# Mutating a nanobody against TonB

The target is the protein TonB from Lishizhenia, possibly a single domain of it. The site is mostly a surface of β-strands, bordered by loops and a little helix. The binder is a 120-residue nanobody.

Target sequence: MKFTKFCLALSLCLMVFGIQAQENPEVPTTTPDEVATFVGGQKAMMTYLIDHVRYPDSAKQEGISGKVYLRFVVEKDGSISSVEVLKGVNELLDAQAKKAIEEMPAWTPAVADGLKVRSYVTLPINFELAK

Starting nanobody: QVQLQESGGGSVQAGGSLRLSCVASGSVSDILATDWYRQAPGKQRELVAGISANGKINYGDFVKGRFTISRDNAKNTVYLQMDSLKPEDTAVYYCAALSSENLLPSGYYWGHGTQVTVSS

In silico complex, binder last:
Amino acid sequence: MKFTKFCLALSLCLMVFGIQAQENPEVPTTTPDEVATFVGGQKAMMTYLIDHVRYPDSAKQEGISGKVYLRFVVEKDGSISSVEVLKGVNELLDAQAKKAIEEMPAWTPAVADGLKVRSYVTLPINFELAK
Amino acid sequence: QVQLQESGGGSVQAGGSLRLSCVASGSVSDILATDWYRQAPGKQRELVAGISANGKINYGDFVKGRFTISRDNAKNTVYLQMDSLKPEDTAVYYCAALSSENLLPSGYYWGHGTQVTVSS
């Protein structure tokens, strides 16, 4: 019987399949060439926050105020993921701030080396008491 | 301004352990998160571990329980305990701090890095 190279080619294919089973996701960049931006710029973003951030009544009654700092990922398609409170005020304010970020429309994504990339964005949400 | 000083790098055999330290000074009350990154020659920088001001911890997927990040607020120091080290962990390890002082265009201050070398 003739030994055929099909056995060697089949073995290499199995090795290649085994290697391809594990691929790590792209790490969001912290140093893009062009940062991710809210569509319409900072003014449009402030308008969005005013319209969508709710100040909980119980927090107002207790005089609880301050800044909630959130970090999130802007994906290559501009969608928002991985919203995290880095430094907060309390559970109620933190939850409202997180919800407002999660519900944002798609952003213009960051660019590195001429390509759209995942990137981190950090924003403060300021809860001030009105008089 | 935040300044960061890494220490604790060095050479170790596979299966060994190292503890990295990152001491922060300056405007330390403005720090929102402290992260460890690593970069091997010819590779992109990747997140190893991070700890937020709230104490929430994140690890890179490759860590798989081998590394532990912790913080001592009294010393303004973040630690990376690295156990079960592999040759693939050989890299320069960088401490990075995200500060509320400078959220755009870059919020990060970087240390100079510390070399970790793991031999077979």

Nothing here is measured: all structures, and the effect of each mutation, come from computer prediction. Residues are numbered sequentially along each chain, without an antibody numbering scheme.

At the start, the nanobody's CDR1 and CDR2 loops meet target residues 84–88, with CDR1 also reaching target Tyr69 and Arg71. CDR3 lies against target Thr30, Tyr69, Arg71, Thr122 and Pro124. Every mutation is in the nanobody, and each candidate is made from and compared with the working design, the best one so far.

## Asn54Pro

What does a proline do at this CDR2 position?

Prediction: Computed binding goes down, and the starting design stays. Asn54 hydrogen-bonds to the backbone of target Val85, Leu86 and Gly88, whereas the candidate cannot be placed reliably. Proline has neither a side-chain amide nor a backbone NH, which probably suits this exposed strand edge poorly.

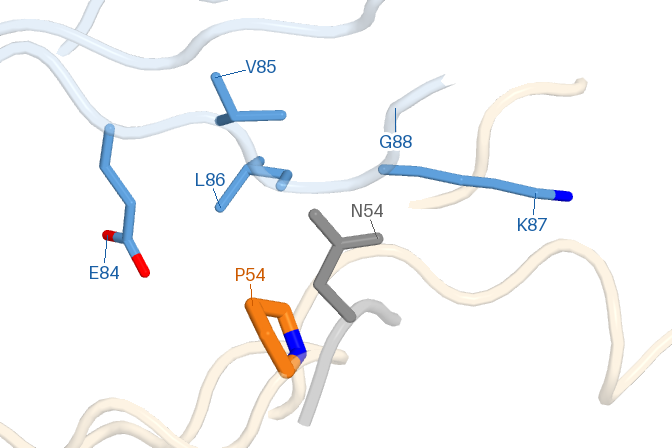
Asn54Pro beside target residues 84–88, with the old side chain gray, the new one orange and the target's residues blue. In every panel, a dashed line is a polar contact in that particular model; the text goes by what most predictions agree on, which may be fewer bonds.

## Lys56Ser + Asn58Arg

What happens when a positive charge moves along CDR2?

Prediction: The modelled interface improves, and this becomes the working design. Lys56 rests against target Glu84, which serine only grazes. Asn58 hardly reaches the target, but the longer arginine hydrogen-bonds to target Tyr120, despite lying near the like charge of target Arg71. That bond may help, though neither mutation is tried alone.

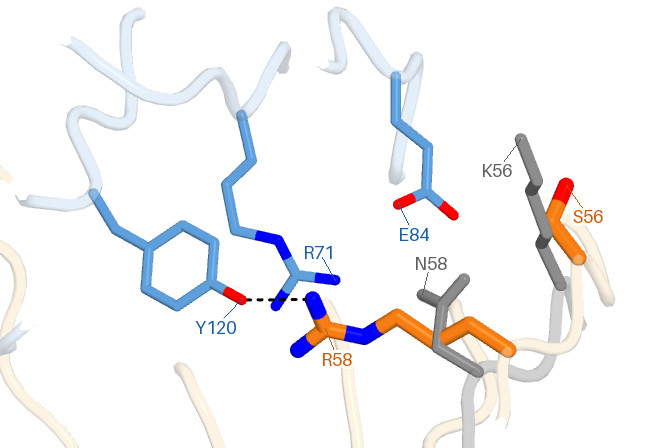
Asn58Arg and Lys56Ser with target Arg71, Glu84 and Tyr120.

## Ser52Ala + Asn102Gly + Tyr108Trp

How do two smaller side chains and a larger ring fare across CDR2 and CDR3?

Prediction: Computed binding goes up, and all three mutations are carried forward. Ala52 touches target Leu86 as serine does, and position 102 has no lasting contact either way. Trp108 gives up tyrosine's hydrogen bond to target Arg71 but spans target Thr30 and Tyr120. Framework Tyr37 now meets target Val27, while Asn54 loses target Lys87 and Gly88. Broader nonpolar contact is a plausible cause, but the credit cannot be divided.

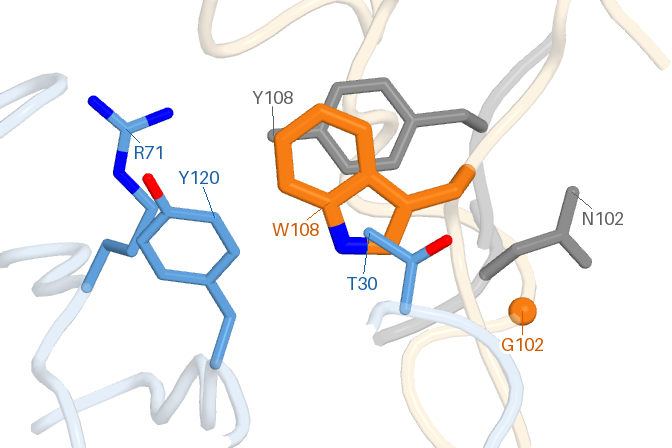
Tyr108Trp and Asn102Gly with target Thr30, Arg71 and Tyr120.

## Asn54Gln

What if the CDR2 amide sits one carbon farther out?

Prediction: The modelled interaction gets much weaker, so Asn54 stays. Glutamine keeps the main-chain bond to target Leu86 but bonds to the backbone of target Gly88 instead of Val85. Ser56 gains a bond to target Glu84, and Leu103 leaves target Thr122. Side-chain length seems to matter here.

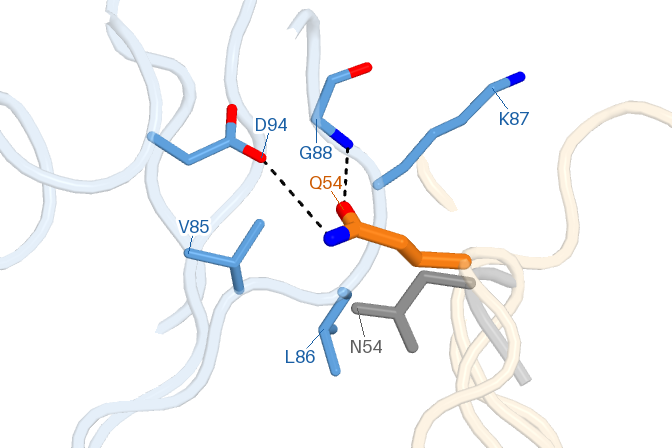
Asn54Gln with target residues 85–88 and Asp94.

## Trp108Ile

How does a branched aliphatic side chain compare with the CDR3 ring?

Prediction: The mutation is predicted to diminish binding and is dropped. Isoleucine still touches target Thr30 but not Tyr120, and the nanobody's Tyr37 parts from target Val27. Greasiness alone apparently cannot replace a broad ring.

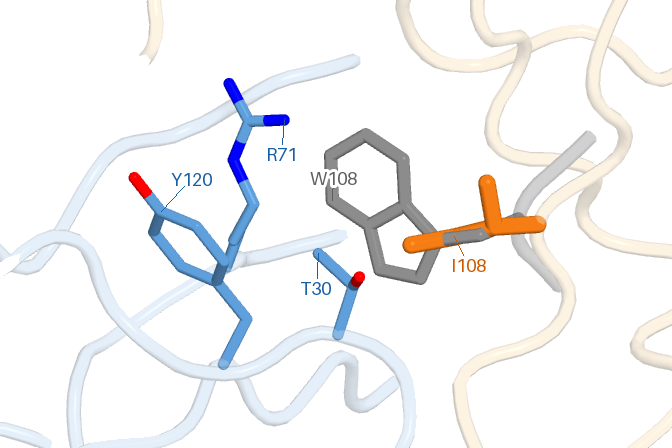
Trp108Ile with target Thr30, Arg71 and Tyr120.

## Ala33Val + Leu103Asn

What follows from more bulk in CDR1 and more polarity in CDR3?

Prediction: The modelled interface deteriorates sharply, and neither mutation is kept. Val33 meets target Leu86 as alanine does, but Asn103 abandons leucine's patch of target Tyr69, Thr122 and Pro124. The nanobody shifts, gaining hydrogen bonds to target Thr30 and Glu84 but breaking the salt bridge from its Asp35 to target Arg71. A polar group probably suits that largely nonpolar patch badly, though valine may contribute.

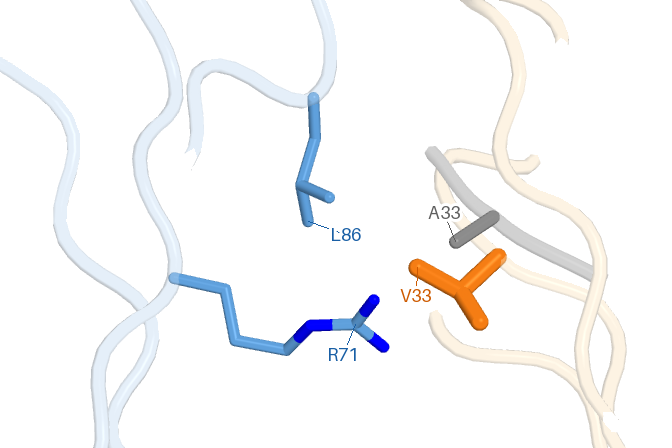
Ala33Val with target Arg71 and Leu86.

## Arg58Trp

What does a neutral aromatic do in place of the CDR2 arginine?

Prediction: Computed binding drops steeply, and Arg58 remains. Tryptophan removes the like charge near target Arg71, yet no dependable binding position emerges. The flexible arginine may reach its hydrogen bond with target Tyr120 where a rigid ring cannot fit.

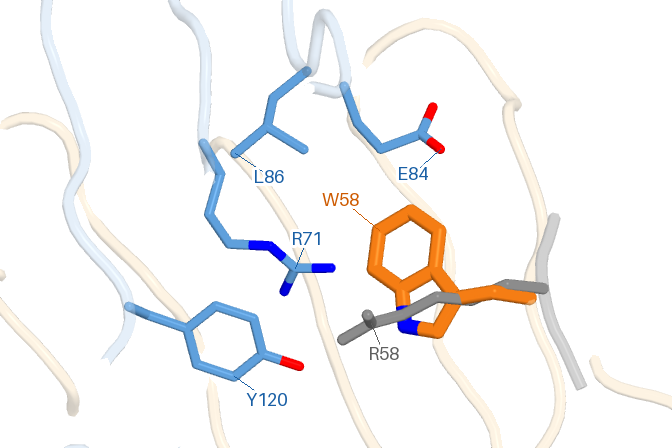
Arg58Trp with target Arg71, Glu84, Leu86 and Tyr120.

## Asp35Gly + Leu103Asn

What is the effect of removing a CDR1 acid while making CDR3 more polar?

Prediction: The pair is predicted to diminish binding greatly and is discarded. The model cannot settle on a complex. Glycine cannot form the salt bridge to target Arg71, and asparagine again replaces the leucine lying on target Tyr69, Thr122 and Pro124. Either loss could be responsible.

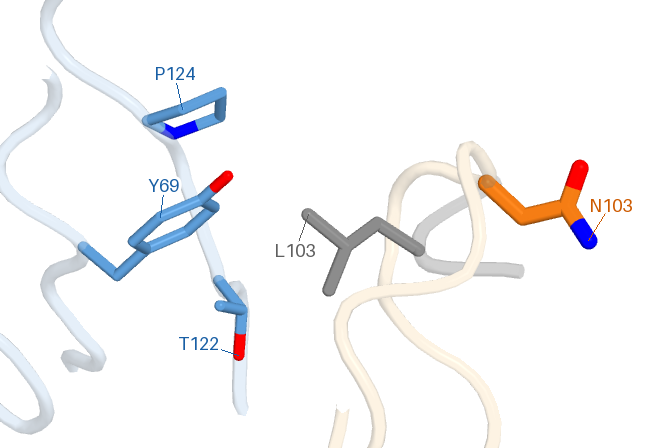
Leu103Asn with target Tyr69, Thr122 and Pro124.

## Asn54Asp + Trp108Tyr

How does an acid in CDR2 combine with the original CDR3 tyrosine?

Prediction: The modelled interaction becomes far weaker, leaving the working design unchanged. Tyr108 touches target Thr30 and Tyr120 and recovers its bond to target Arg71. Asp54 stays against target Leu86 but loses the bond to target Val85. Aspartate is the likelier culprit, since its charged side chain cannot donate a hydrogen bond to a backbone carbonyl.

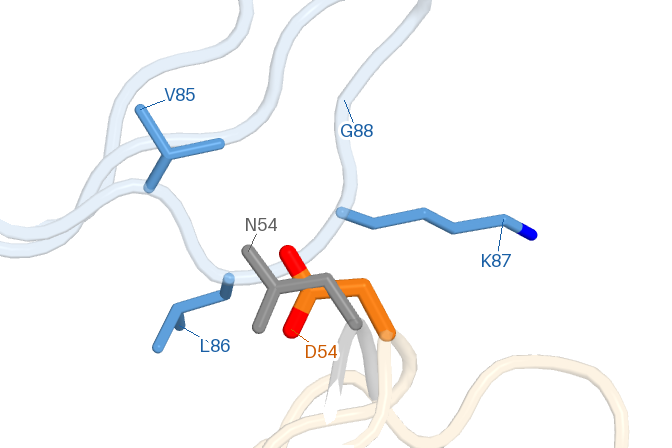
Asn54Asp with target residues 85–88.

## Asn54His

What about a polar ring at this CDR2 position?

Prediction: Computed binding falls a long way, and histidine is not adopted. Like asparagine, it bonds to the backbone of target Val85 and Leu86, while Ser56 and Arg58 gain polar contacts with target Glu84. The contacts do not explain the decline; making the Val85 bond is evidently not enough.

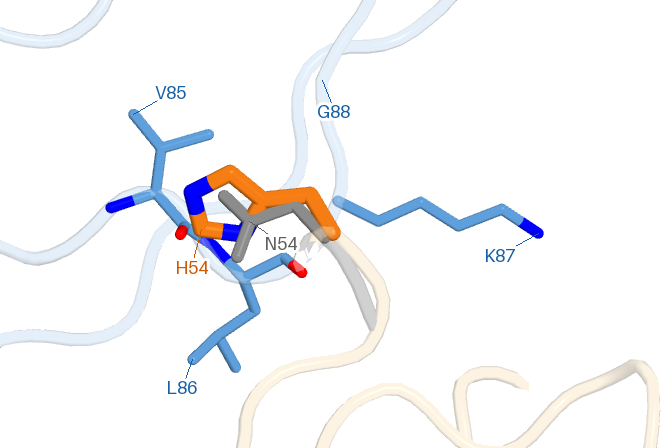
Asn54His with target residues 85–88.

## Ala52Pro

How does CDR2 respond to a proline at position 52?

Prediction: The modelled interface deteriorates badly, so Ala52 stays. Alanine sits against target Leu86, while the proline candidate has no trustworthy placement. Proline may distort the stretch that presents the nanobody's Ala53 and Asn54 to the target backbone.

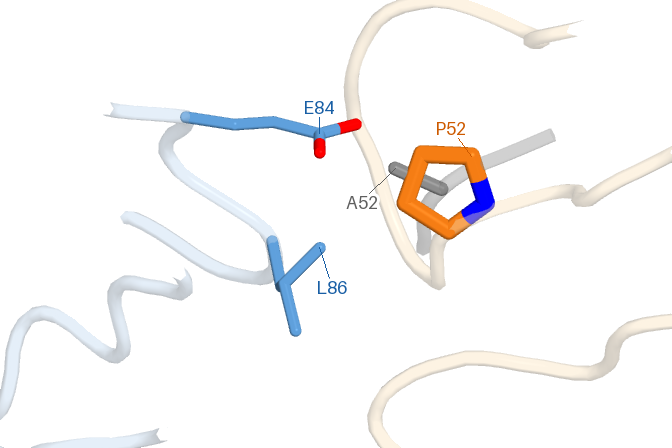
Ala52Pro with target Glu84 and Leu86.

## Asn54Tyr

What does a large aromatic side chain do here in CDR2?

Prediction: Tyrosine is predicted to diminish binding severely and is set aside. It lies along target Val85, Lys87 and Gly88 and bonds to the backbone of target Gly88 and Val89. The main-chain bond to target Leu86 survives, but the Val85 bond goes. Wider contact seemingly cannot replace asparagine's compact fit.

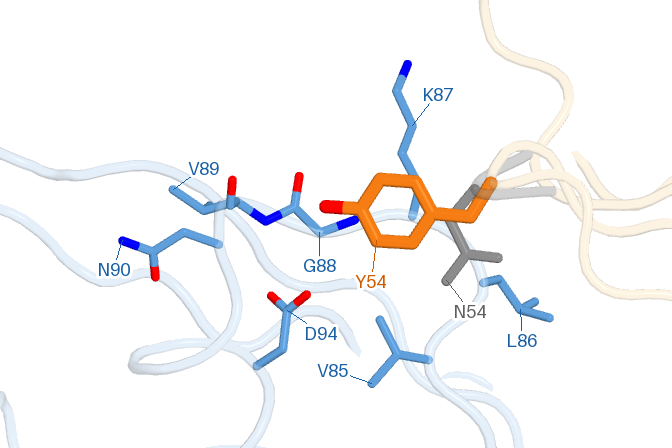
Asn54Tyr with target residues 85–90 and Asp94.

## Asn54Asp

How does the CDR2 aspartate behave alone?

Prediction: Computed binding goes far down, and Asn54 is retained. Asparagine's bonds to target Val85 and Leu86 give way to an uncertain placement. Since the shapes are nearly identical, the added charge or missing donor probably matters, and aspartate could account for the earlier paired result.

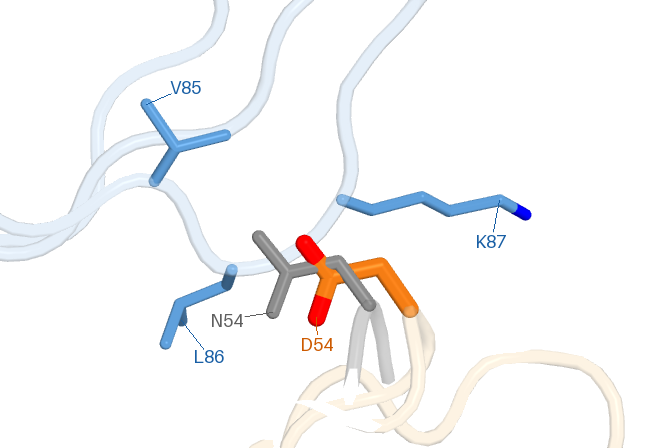
Asn54Asp with target Val85, Leu86 and Lys87.

## Ala33Phe + Trp108Ser

What happens when CDR1 gains a ring and CDR3 loses one?

Prediction: The modelled interaction gets much weaker, and both mutations are dropped. No reliable complex forms in the model. Phenylalanine may crowd target Leu86, which alanine already touches, and serine is probably too small to span target Thr30 and Tyr120. These effects cannot be separated.

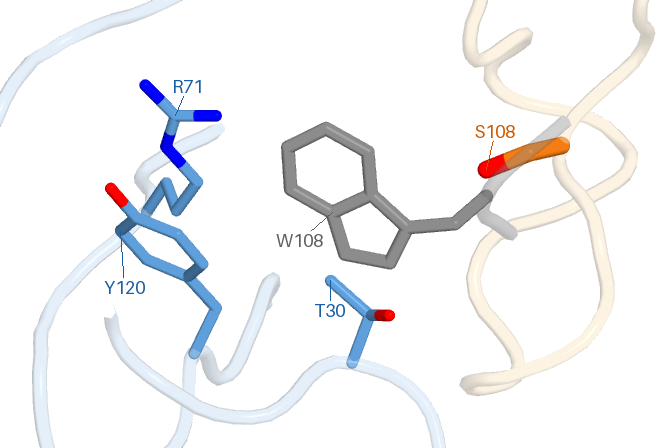
Trp108Ser with target Thr30, Arg71 and Tyr120.

## Leu32Asn + Ala52Phe

What comes of an amide in CDR1 and an aromatic in CDR2?

Prediction: Computed binding declines heavily, and the working design stands. The candidate's position is unresolved. Leu32 normally nestles among target Tyr69, Leu86 and Lys87, where asparagine offers less nonpolar surface, and Phe52 may be too bulky beside target Leu86. Either could be the cause.

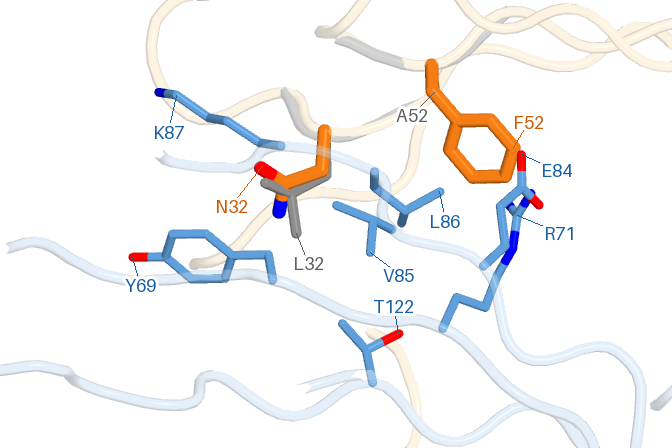
Leu32Asn and Ala52Phe, laid onto the working design's pose, with target Tyr69, Arg71, residues 84–87 and Thr122.

## Pro105Asn

What does replacing the CDR3 proline do?

Prediction: This mutation is predicted to boost binding and joins the working design. Pro105 has no persistent contact, whereas asparagine touches target Val35. Neighboring Leu104 gains a main-chain hydrogen bond to target Thr122 and contact with target Leu123, and Trp108 now rests against target Arg71. Removing proline's constraint may let the loop settle along the target strand.

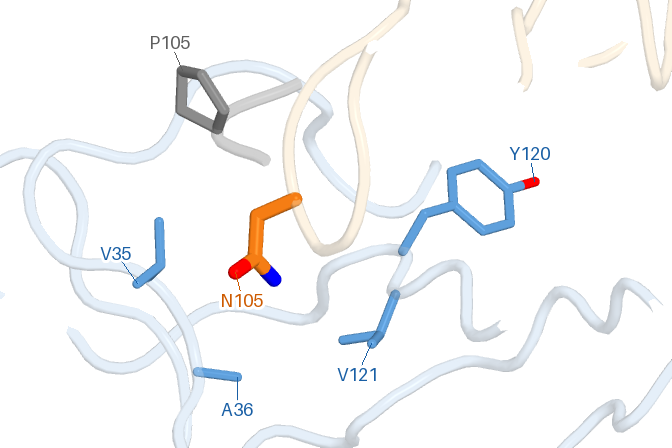
Pro105Asn, with the old binder laid onto the new pose, beside target Val35, Ala36, Tyr120 and Val121.

## Leu32Gly + Asn54Val + Leu98Thr

How does the design respond to one mutation in each CDR?

Prediction: The modelled interface deteriorates greatly, and none is kept. The nanobody cannot be positioned with any certainty. Glycine removes the side chain lying against target Tyr69, Leu86 and Lys87, valine lacks the amide for target Val85, and threonine shortens the leucine touching target Arg71 and Thr122. No single mutation can be blamed.

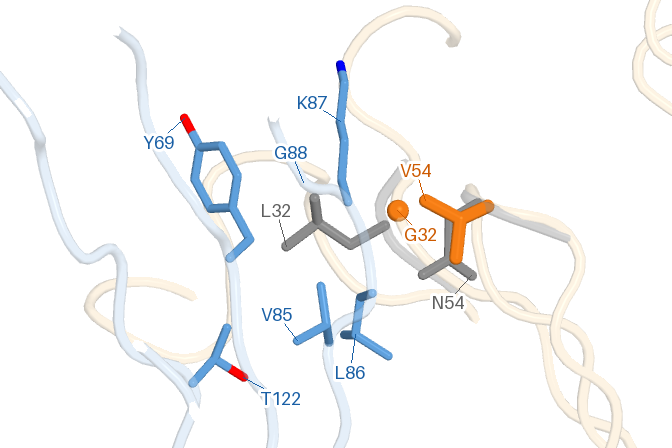
Asn54Val and Leu32Gly, laid onto the working design's pose, with target Tyr69, residues 85–88 and Thr122.

## Asn54Glu + Ser100Gly + Asn105Gln

What results from a long acid in CDR2 and two modest CDR3 changes?

Prediction: The modelled interaction becomes far weaker, so the working design is unchanged. Glu54 touches target Val85 without bonding to it, Gly100 leaves target Tyr69, and Gln105 leaves target Val35. Leu98, Leu103 and Leu104 also lose contacts, although Ser56 bonds to target Glu84. The loss fits the other results at position 54, but the loosened CDR3 may share responsibility.

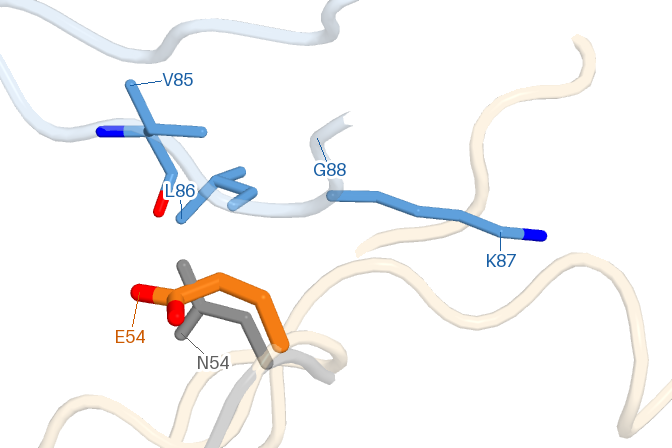
Asn54Glu with target residues 85–88.

## The resulting design

The best design carries Ser52Ala + Lys56Ser + Asn58Arg + Asn102Gly + Pro105Asn + Tyr108Trp. Its predicted binding is far stronger than that of the starting nanobody, and its interface is modelled with confidence.

Final nanobody: QVQLQESGGGSVQAGGSLRLSCVASGSVSDILATDWYRQAPGKQRELVAGIAANGSIRYGDFVKGRFTISRDNAKNTVYLQMDSLKPEDTAVYYCAALSSEGLLNSGWYWGHGTQVTVSS

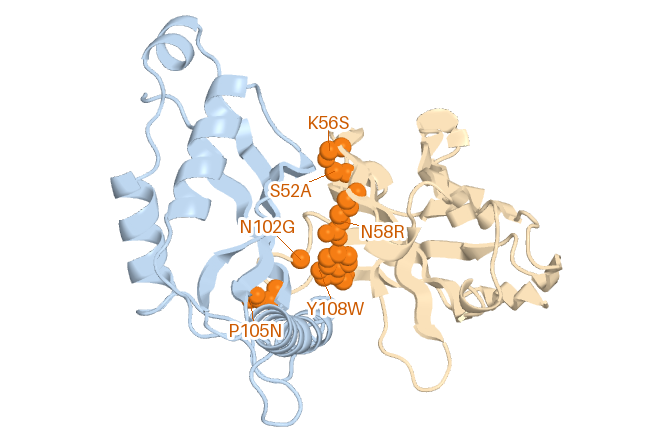
The final complex, with the target pale blue, the nanobody pale orange and the side chains that differ from the start as orange spheres.

## What this target wants

The predictions favor backbone pairing with two target strands: nanobody Ala53 and Asn54 with target Leu86, and nanobody Leu104 with target Thr122. Position 54 prefers the short, neutral amide of asparagine, as every replacement tried fares worse. Position 105 does better with asparagine than with proline.

Around these bonds, the models favor a broad ring at nanobody position 108, covering target Thr30, Arg71 and Tyr120, and a long polar arginine at 58, reaching target Tyr120. They also support small side chains at 33 and 52 beside target Leu86, leucines at 32, 98 and 103 on the strand surface, and Asp35 opposite target Arg71, though most of that evidence comes from combined mutations.

The predictions argue against proline at 52 or 54, bulk beside target Leu86, and polar replacements for the contacting leucines. Added contacts alone are a poor guide: several candidates gain a hydrogen bond to target Glu84 and still lose much of their computed binding.